# A nanobody against the helical face of a Mesorhizobium antitoxin domain

A helical leucine sat at the centre of the site, with small residues on one side and polar ones on the other. It belonged to the target, an antitoxin Xre/MbcA/ParS-like toxin-binding domain-containing protein from an unclassified Mesorhizobium.

Target sequence: MTLTTTESALRLERISTMANRVFGNHEKAQRWLRKRSRVLNDAPIDLLQSATGATLVEEELNRIGYGIVV

Starting nanobody (VHH): EVQLVESGGGLVQPGRSLTLSCAASGFTVKNYIIGWYRQAPGKQRELVALIFSGLELYADSVKGRFTISRDNAKNSIYLQMNSLRPEDTALYYCAKYERDGWKPDGPREEYWGQGTQVTVSS

Co-folded model of the target and the binder:
């Protein structure tokens, strides 16, 4: 797997923006993105290397965001 | 005007290290995705590393050897390249990514530097 397109840039921007919004704190978002997630069975940052992994990360952020709002 | 100026390239032997610098003006680096890209002769330009909001992504070919970093005070982005190999030989560019004004597939002079040459050879 290589980063030969700007698709990785778009994933990083989208996920970083979502995480910052969900956690409301840049430091917390970074911590979550770099720590192995029990739900995802990987660190979110490592999953972002592929479109499939990025979708899993986005779905998990949506679930967390829904729980915070509710 | 957005400007990106790369520096730090050179001719080095395999296994050695170089640090590339990207000095930005006209925008604040911490607010945007900044990437290092490279283009070897006869090949397509490829993404090497990205940084945004303290997160970094790397191409598999450089992971573990290259480190991207940001210095907000100097408004600059760096690429530390260790354990250099001949296949790392390329013209290295830094580029500002922005959805509204940036096209993914090619350099734009407003959003790309002129590049700095890295040559890894005996």
């Amino acid at each position: 797997m290589t980063l030969t397109t700007t698709e990785s840039a778009l994933r990083l921007e989208r996920i970083s923006t979502m995480a910052n919004r969900v956690f409301g704190n840049h430091e917390k978002a970074q911590r979550w993105l770099r720590k192995r997630s029990r739900v995802l069975n990987d660190a979110p940052i490592d999953l972002l290397q592929s479109a499939t992994g990025a979708t899993l990360v986005e779905e998990e952020l949506n679930r967390i965001g829904y729980g915070i709002v509710v | 005007e957005v400007q990106l100026v790369e520096s730090g390239g050179g001719l080095v032997q395999p296994g050695r290290s170089l640090t590339l610098s990207c000095a930005a003006s006209g925008f604040t680096v911490k607010n945007y995705i900044i990437g290092w890209y490279r283009q070897a002769p006869g090949k397509q330009r490829e993404l090497v590393a990205l940084i945004f909001s303290g997160l970094e992504l790397y191409a598999d070919s450089v992971k573990g050897r290259f480190t991207i970093s940001r210095d907000n005070a100097k408004n600059s982005i760096y690429l530390q390249m260790n354990s250099l190999r001949p296949e790392d030989t390329a013209l290295y560019y830094c580029a500002k990514y922005e959805r509204d004004g940036w096209k993914p597939d090619g350099p734009r002079e407003e959003y790309w530097g002129q590049g700095t040459q890295v040559t890894v050879s005996s």

That leucine, target L12, initially met binder L50, F52, L55 and L57, all in CDR2. Numbering here is sequential along each chain and follows no antibody scheme. Binding was never measured; every structure and outcome was computed. A script chose the mutations and applied them to the template, the best design up to that point.

## The polar rim and CDR3

If S53→D and P104→L were applied to the starting binder, predicted binding went up. In CDR2, S53 had offered only a backbone hydrogen bond to target Q30. Aspartate kept it and added hydrogen bonds to target S16, N20 and H26, polar partners well suited to a carboxylate. In CDR3, L104 made a backbone hydrogen bond to target T6, which proline had only grazed. Either mutation could have been responsible, and both entered the template.

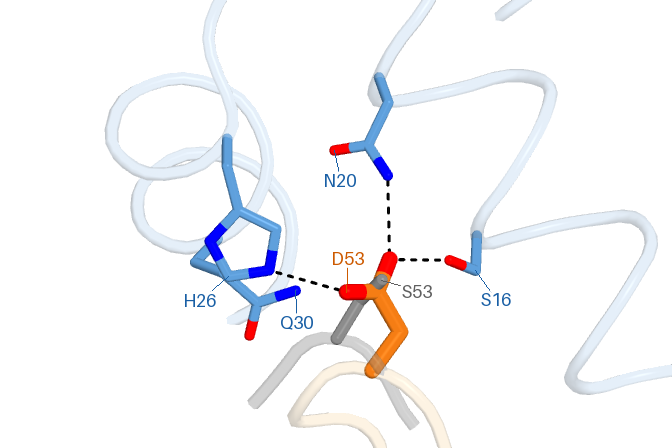
S53→D, with the old side chain in gray, the new one in orange, and target S16, N20, H26 and Q30 in blue. Throughout, dashed lines are the polar contacts of just the one model drawn; some don't hold up in repeat predictions, and the text doesn't count them.

When W102→G was introduced, modelled binding was essentially unchanged. By then this CDR3 tryptophan only brushed target T6, so there was probably little to lose. Binder L104 traded its hydrogen bond for packing against target A9 and L10, and binder Y97 bonded to the backbone of target T5. The template kept W102.

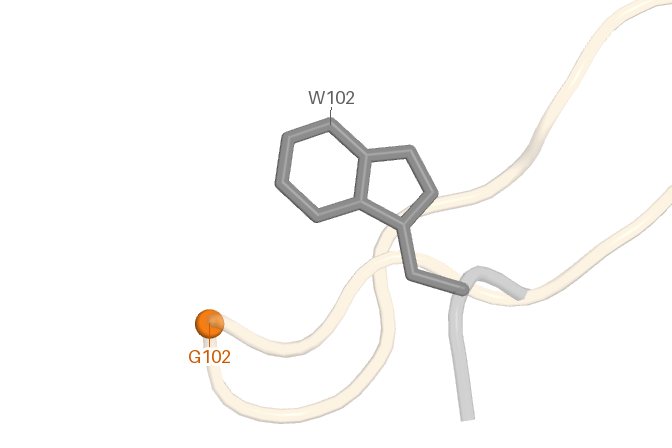
W102→G, with the old binder laid onto the new pose.

The model suggested that A59→V, R99→N and D105→G left affinity lower than before. R99 in CDR3 had formed a salt bridge with target E13, which the shorter, neutral asparagine could not replace. Binder positions 59 and 105 had been marginal contacts, so the bridge was the likeliest cost, although L104 also lost its bond to target T6. The variant was dropped.

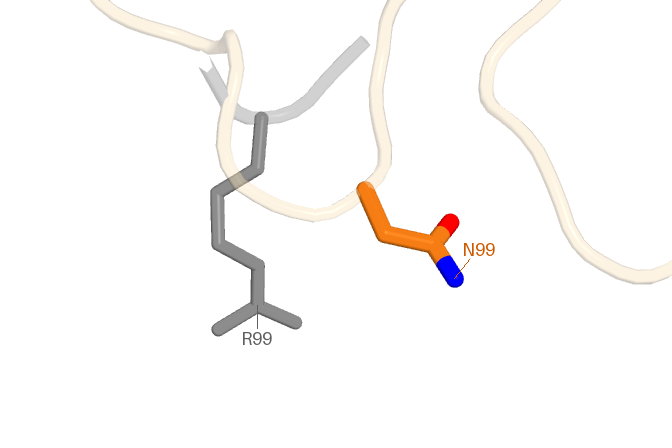
R99→N, with the old binder superimposed on the new pose.

## The CDR2 turn and the central patch

The variant carrying G54→W, E56→D and G106→K showed greatly diminished predicted binding and could not be placed reliably on the target. Binder G54 had made a backbone hydrogen bond to target R34, and E56 a salt bridge to the same arginine, while G106 had hardly reached target T5. A bulky ring in the turn or a shortened acid may have upset this arrangement.

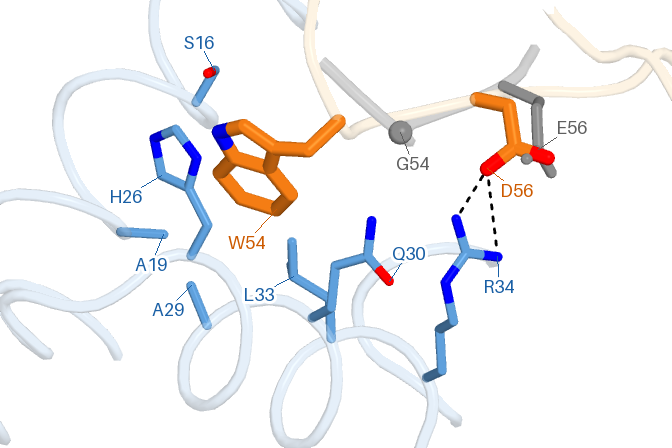
G54→W and E56→D, with target residues including H26, Q30, L33 and R34.

D53→G was a predicted loss for binding and left the binding mode uncertain. Glycine removed the side chain that had bonded to target S16, N20 and H26. Because this mutation came alone, it showed that the aspartate contributed in this template.

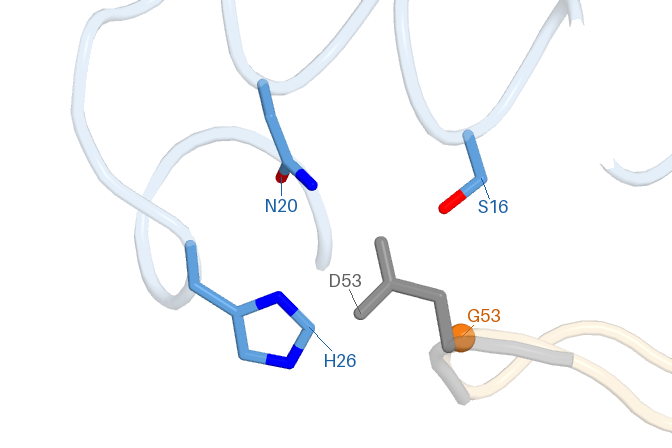
D53→G beside target S16, N20 and H26.

If F52→L, G101→P and R108→L were applied together, computed binding rose. Binder F52 had covered target L12, E13 and S16, whereas leucine met only L12. In CDR3, R108 had found no lasting partner, but L108 lay against target A9 and L10, plausibly burying more nonpolar surface. Position 101 stayed out of contact. The binder shifted, bringing I33 against target L12 and E13 and the G54 backbone to target Q30, while D53 left target S16. All three mutations were carried forward, their separate effects unknown.

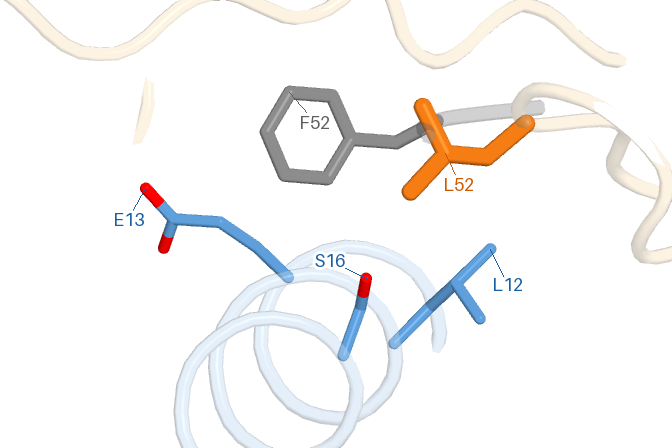
F52→L near target L12, E13 and S16.

When L50→F was introduced into this new template, predicted binding was severely weakened, and no trustworthy complex emerged. Binder L50 had fitted against target S8, A9 and L12. Packing so close to the helix probably left no room for a rigid aromatic ring.

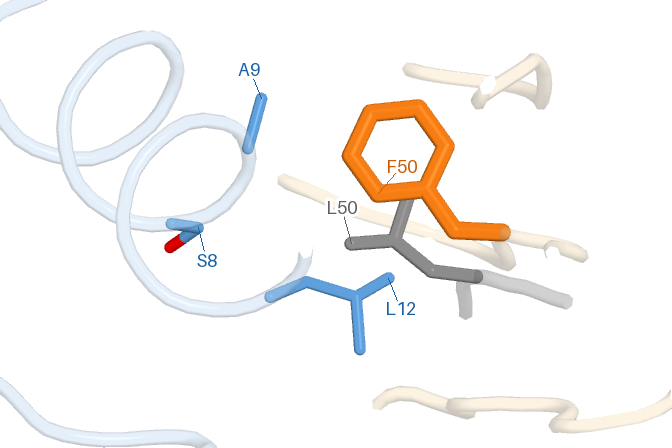
L50→F facing target S8, A9 and L12.

The model indicated that D53→N, G54→Y and E56→V lowered affinity. Binder position 53 still skimmed target H26 and Q30, position 54 kept its backbone bond to Q30, and position 56 remained at the edge of target I45. These contacts did not explain the decline.

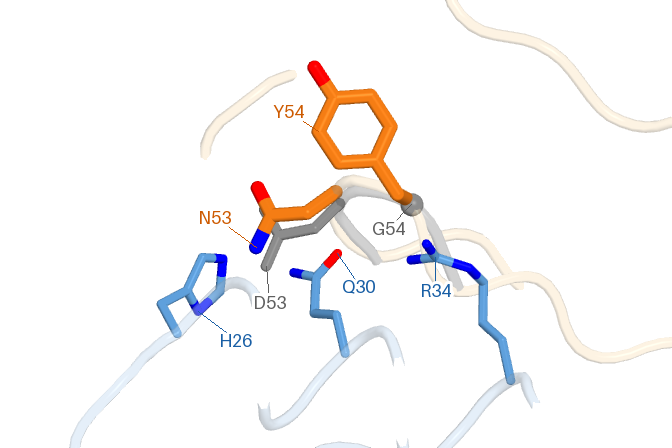
G54→Y and D53→N near target H26, Q30 and R34.

In the variant with D53→T, G54→T and E110→T, computed binding was sharply diminished, with no dependable placement. Binder D53 and E110 had made only light contacts, whereas G54 had bonded to target Q30. A β-branched threonine may have resisted a backbone shape that glycine adopted easily, though its effect was not isolated.

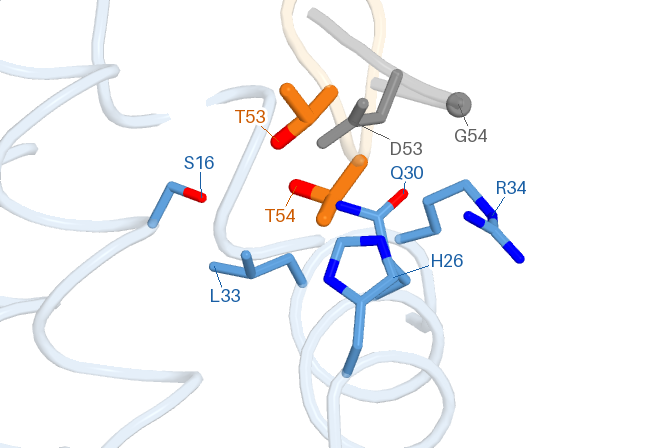
G54→T and D53→T laid onto the earlier design's pose, with target S16, H26, Q30, L33 and R34.

## The hydrophobic contacts of CDR2

L55→T was a large loss for predicted binding, and the binder's position became uncertain. L55 had nestled among target Q30, L33, R34 and I45. Threonine, shorter and partly polar, probably could not fill a space lined by two aliphatic residues and the carbon stems of longer side chains.

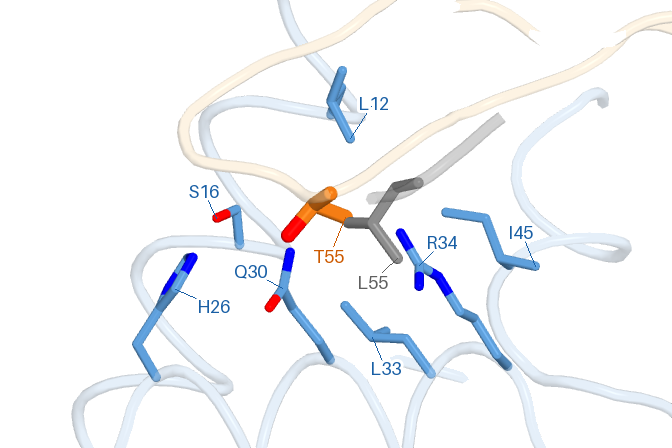
L55→T among target residues including Q30, L33, R34 and I45.

If L50→N was applied, expected binding went down. Asparagine stayed against target L12 and hydrogen-bonded to S8, but gave up leucine's packing on S8 and A9. Binder G54 and L55 also lost contacts with target Q30. The new bond, even with gains at binder L47 and D53, apparently did not repay the cost of burying an amide.

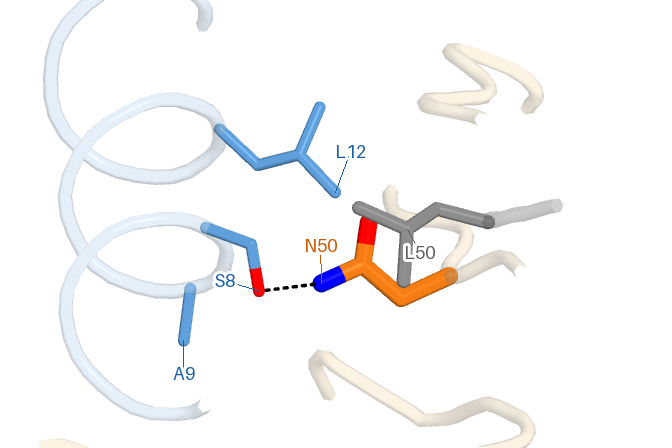
L50→N facing target S8, A9 and L12.

When L52→F and L55→W were introduced, modelled binding was much weakened, and no convincing fit was found. Phenylalanine had been accommodated at binder position 52 earlier, so suspicion fell mainly on tryptophan, which may have been too large for leucine's place beside target L33 and I45.

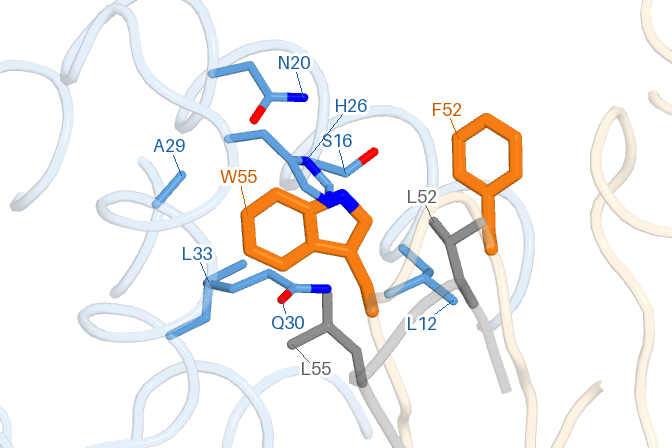
L55→W and L52→F, with target residues including L12, S16, Q30 and L33.

The model suggested that L55→Q, R99→W and E110→Q left affinity far lower, with the complex poorly defined. The variant put a polar amide where leucine had met target L33 and I45, and removed the charge paired with target E13. Either change could have hurt, while binder E110 had only grazed target T5. The template remained as it was.

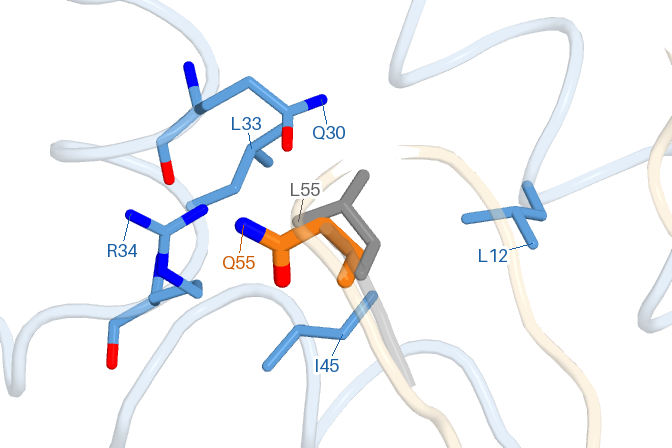
L55→Q laid onto the earlier design's pose, with target L12, Q30, L33, R34 and I45.

## CDR1 and the edges of the site

The I34→M variant showed enhanced predicted binding and became the template. Neither residue at this CDR1 position held a contact with the target, but binder E110 gained a hydrogen bond to target T5. This position usually points into the nanobody core, so the effect was presumably indirect.

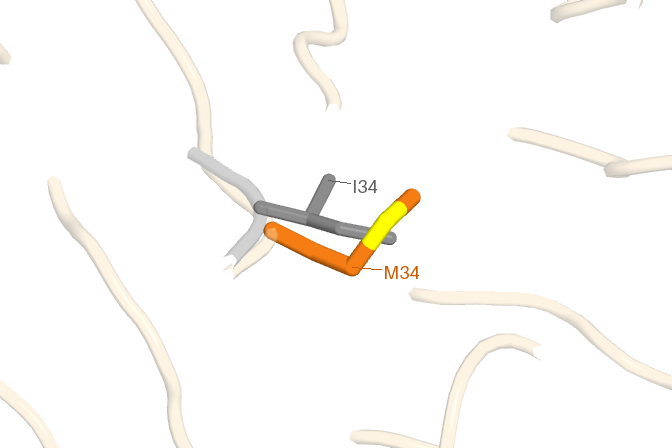
I34→M in the binder, with no target residue close enough to draw.

G54→S with G106→V was a computed loss for binding. Serine kept the backbone bond to target Q30 and added hydrogen bonds to Q30 and R34, while binder position 106 still only brushed target L10. Elsewhere, binder Y97 lost its bond to the backbone of target T5, so the local gains may have come at the expense of the overall fit.

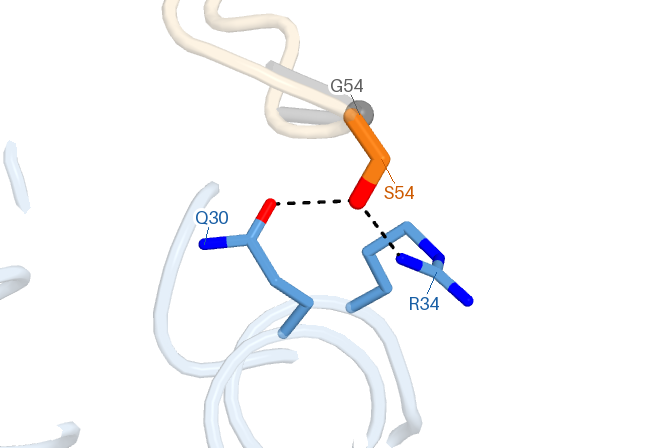
G54→S beside target Q30 and R34.

If K30→S and W102→G were applied, predicted binding stayed flat. Neither binder position engaged the target steadily before or after, which was consistent with their tolerance of change. Neither mutation was kept.

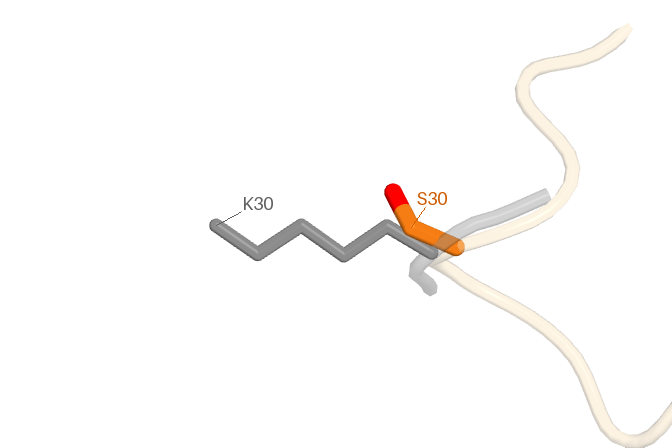
K30→S in the binder, with no target residue near enough to show.

When G54→Q and Y97→T were introduced, modelled binding was greatly weakened. Glutamine kept the backbone bond to target Q30 and reached target E27 and R34. Binder Y97, however, had packed against target T6 and A9 and bonded to the T5 backbone, and threonine scarcely reached this helix. Binder E110 and W112 also let go of target T5. Losing the tyrosine was a plausible cause, although replacing the glycine may have contributed.

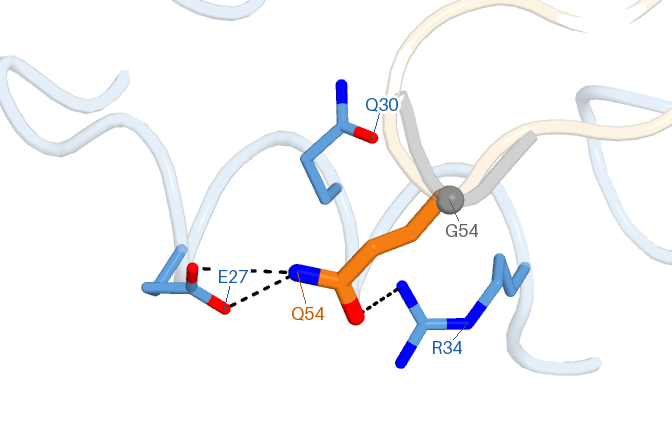
G54→Q near target E27, Q30 and R34.

## The interface as a whole

The best design carried I34→M, F52→L, S53→D, G101→P, P104→L and R108→L. It was predicted to bind far better than the starting nanobody, with moderate confidence in its modelled interface.

Final sequence: EVQLVESGGGLVQPGRSLTLSCAASGFTVKNYIMGWYRQAPGKQRELVALILDGLELYADSVKGRFTISRDNAKNSIYLQMNSLRPEDTALYYCAKYERDPWKLDGPLEEYWGQGTQVTVSS

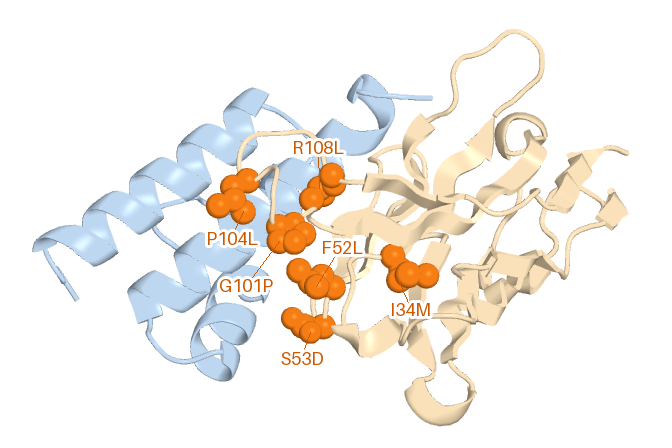
The final complex, with the target in pale blue, the binder in pale orange, and side chains that differ from the start as orange spheres.

The predictions favored a binder with an aliphatic centre: I33, L50 and L52 around target L12, L55 against target L33 and I45, and L108 on target A9 and L10. The evidence was firmest for the leucines at 50 and 55, where variants with polar or aromatic replacements all fared worse.

Around that centre, they favored an aspartate at binder position 53 facing target H26, an arginine at 99 opposite target E13, and a tyrosine at 97 reaching the backbone of target T5, although the last two were changed only alongside other mutations. Methionine was preferred at binder position 34 despite making no steady contact, while positions 30 and 102 tolerated smaller residues.

They also favored keeping glycine at binder position 54. It was never mutated alone, but every variant that replaced it lost predicted affinity, even those that gained hydrogen bonds. On this target, the predictions argued against crowding the CDR2 turn or trading snug nonpolar packing for extra polar contacts.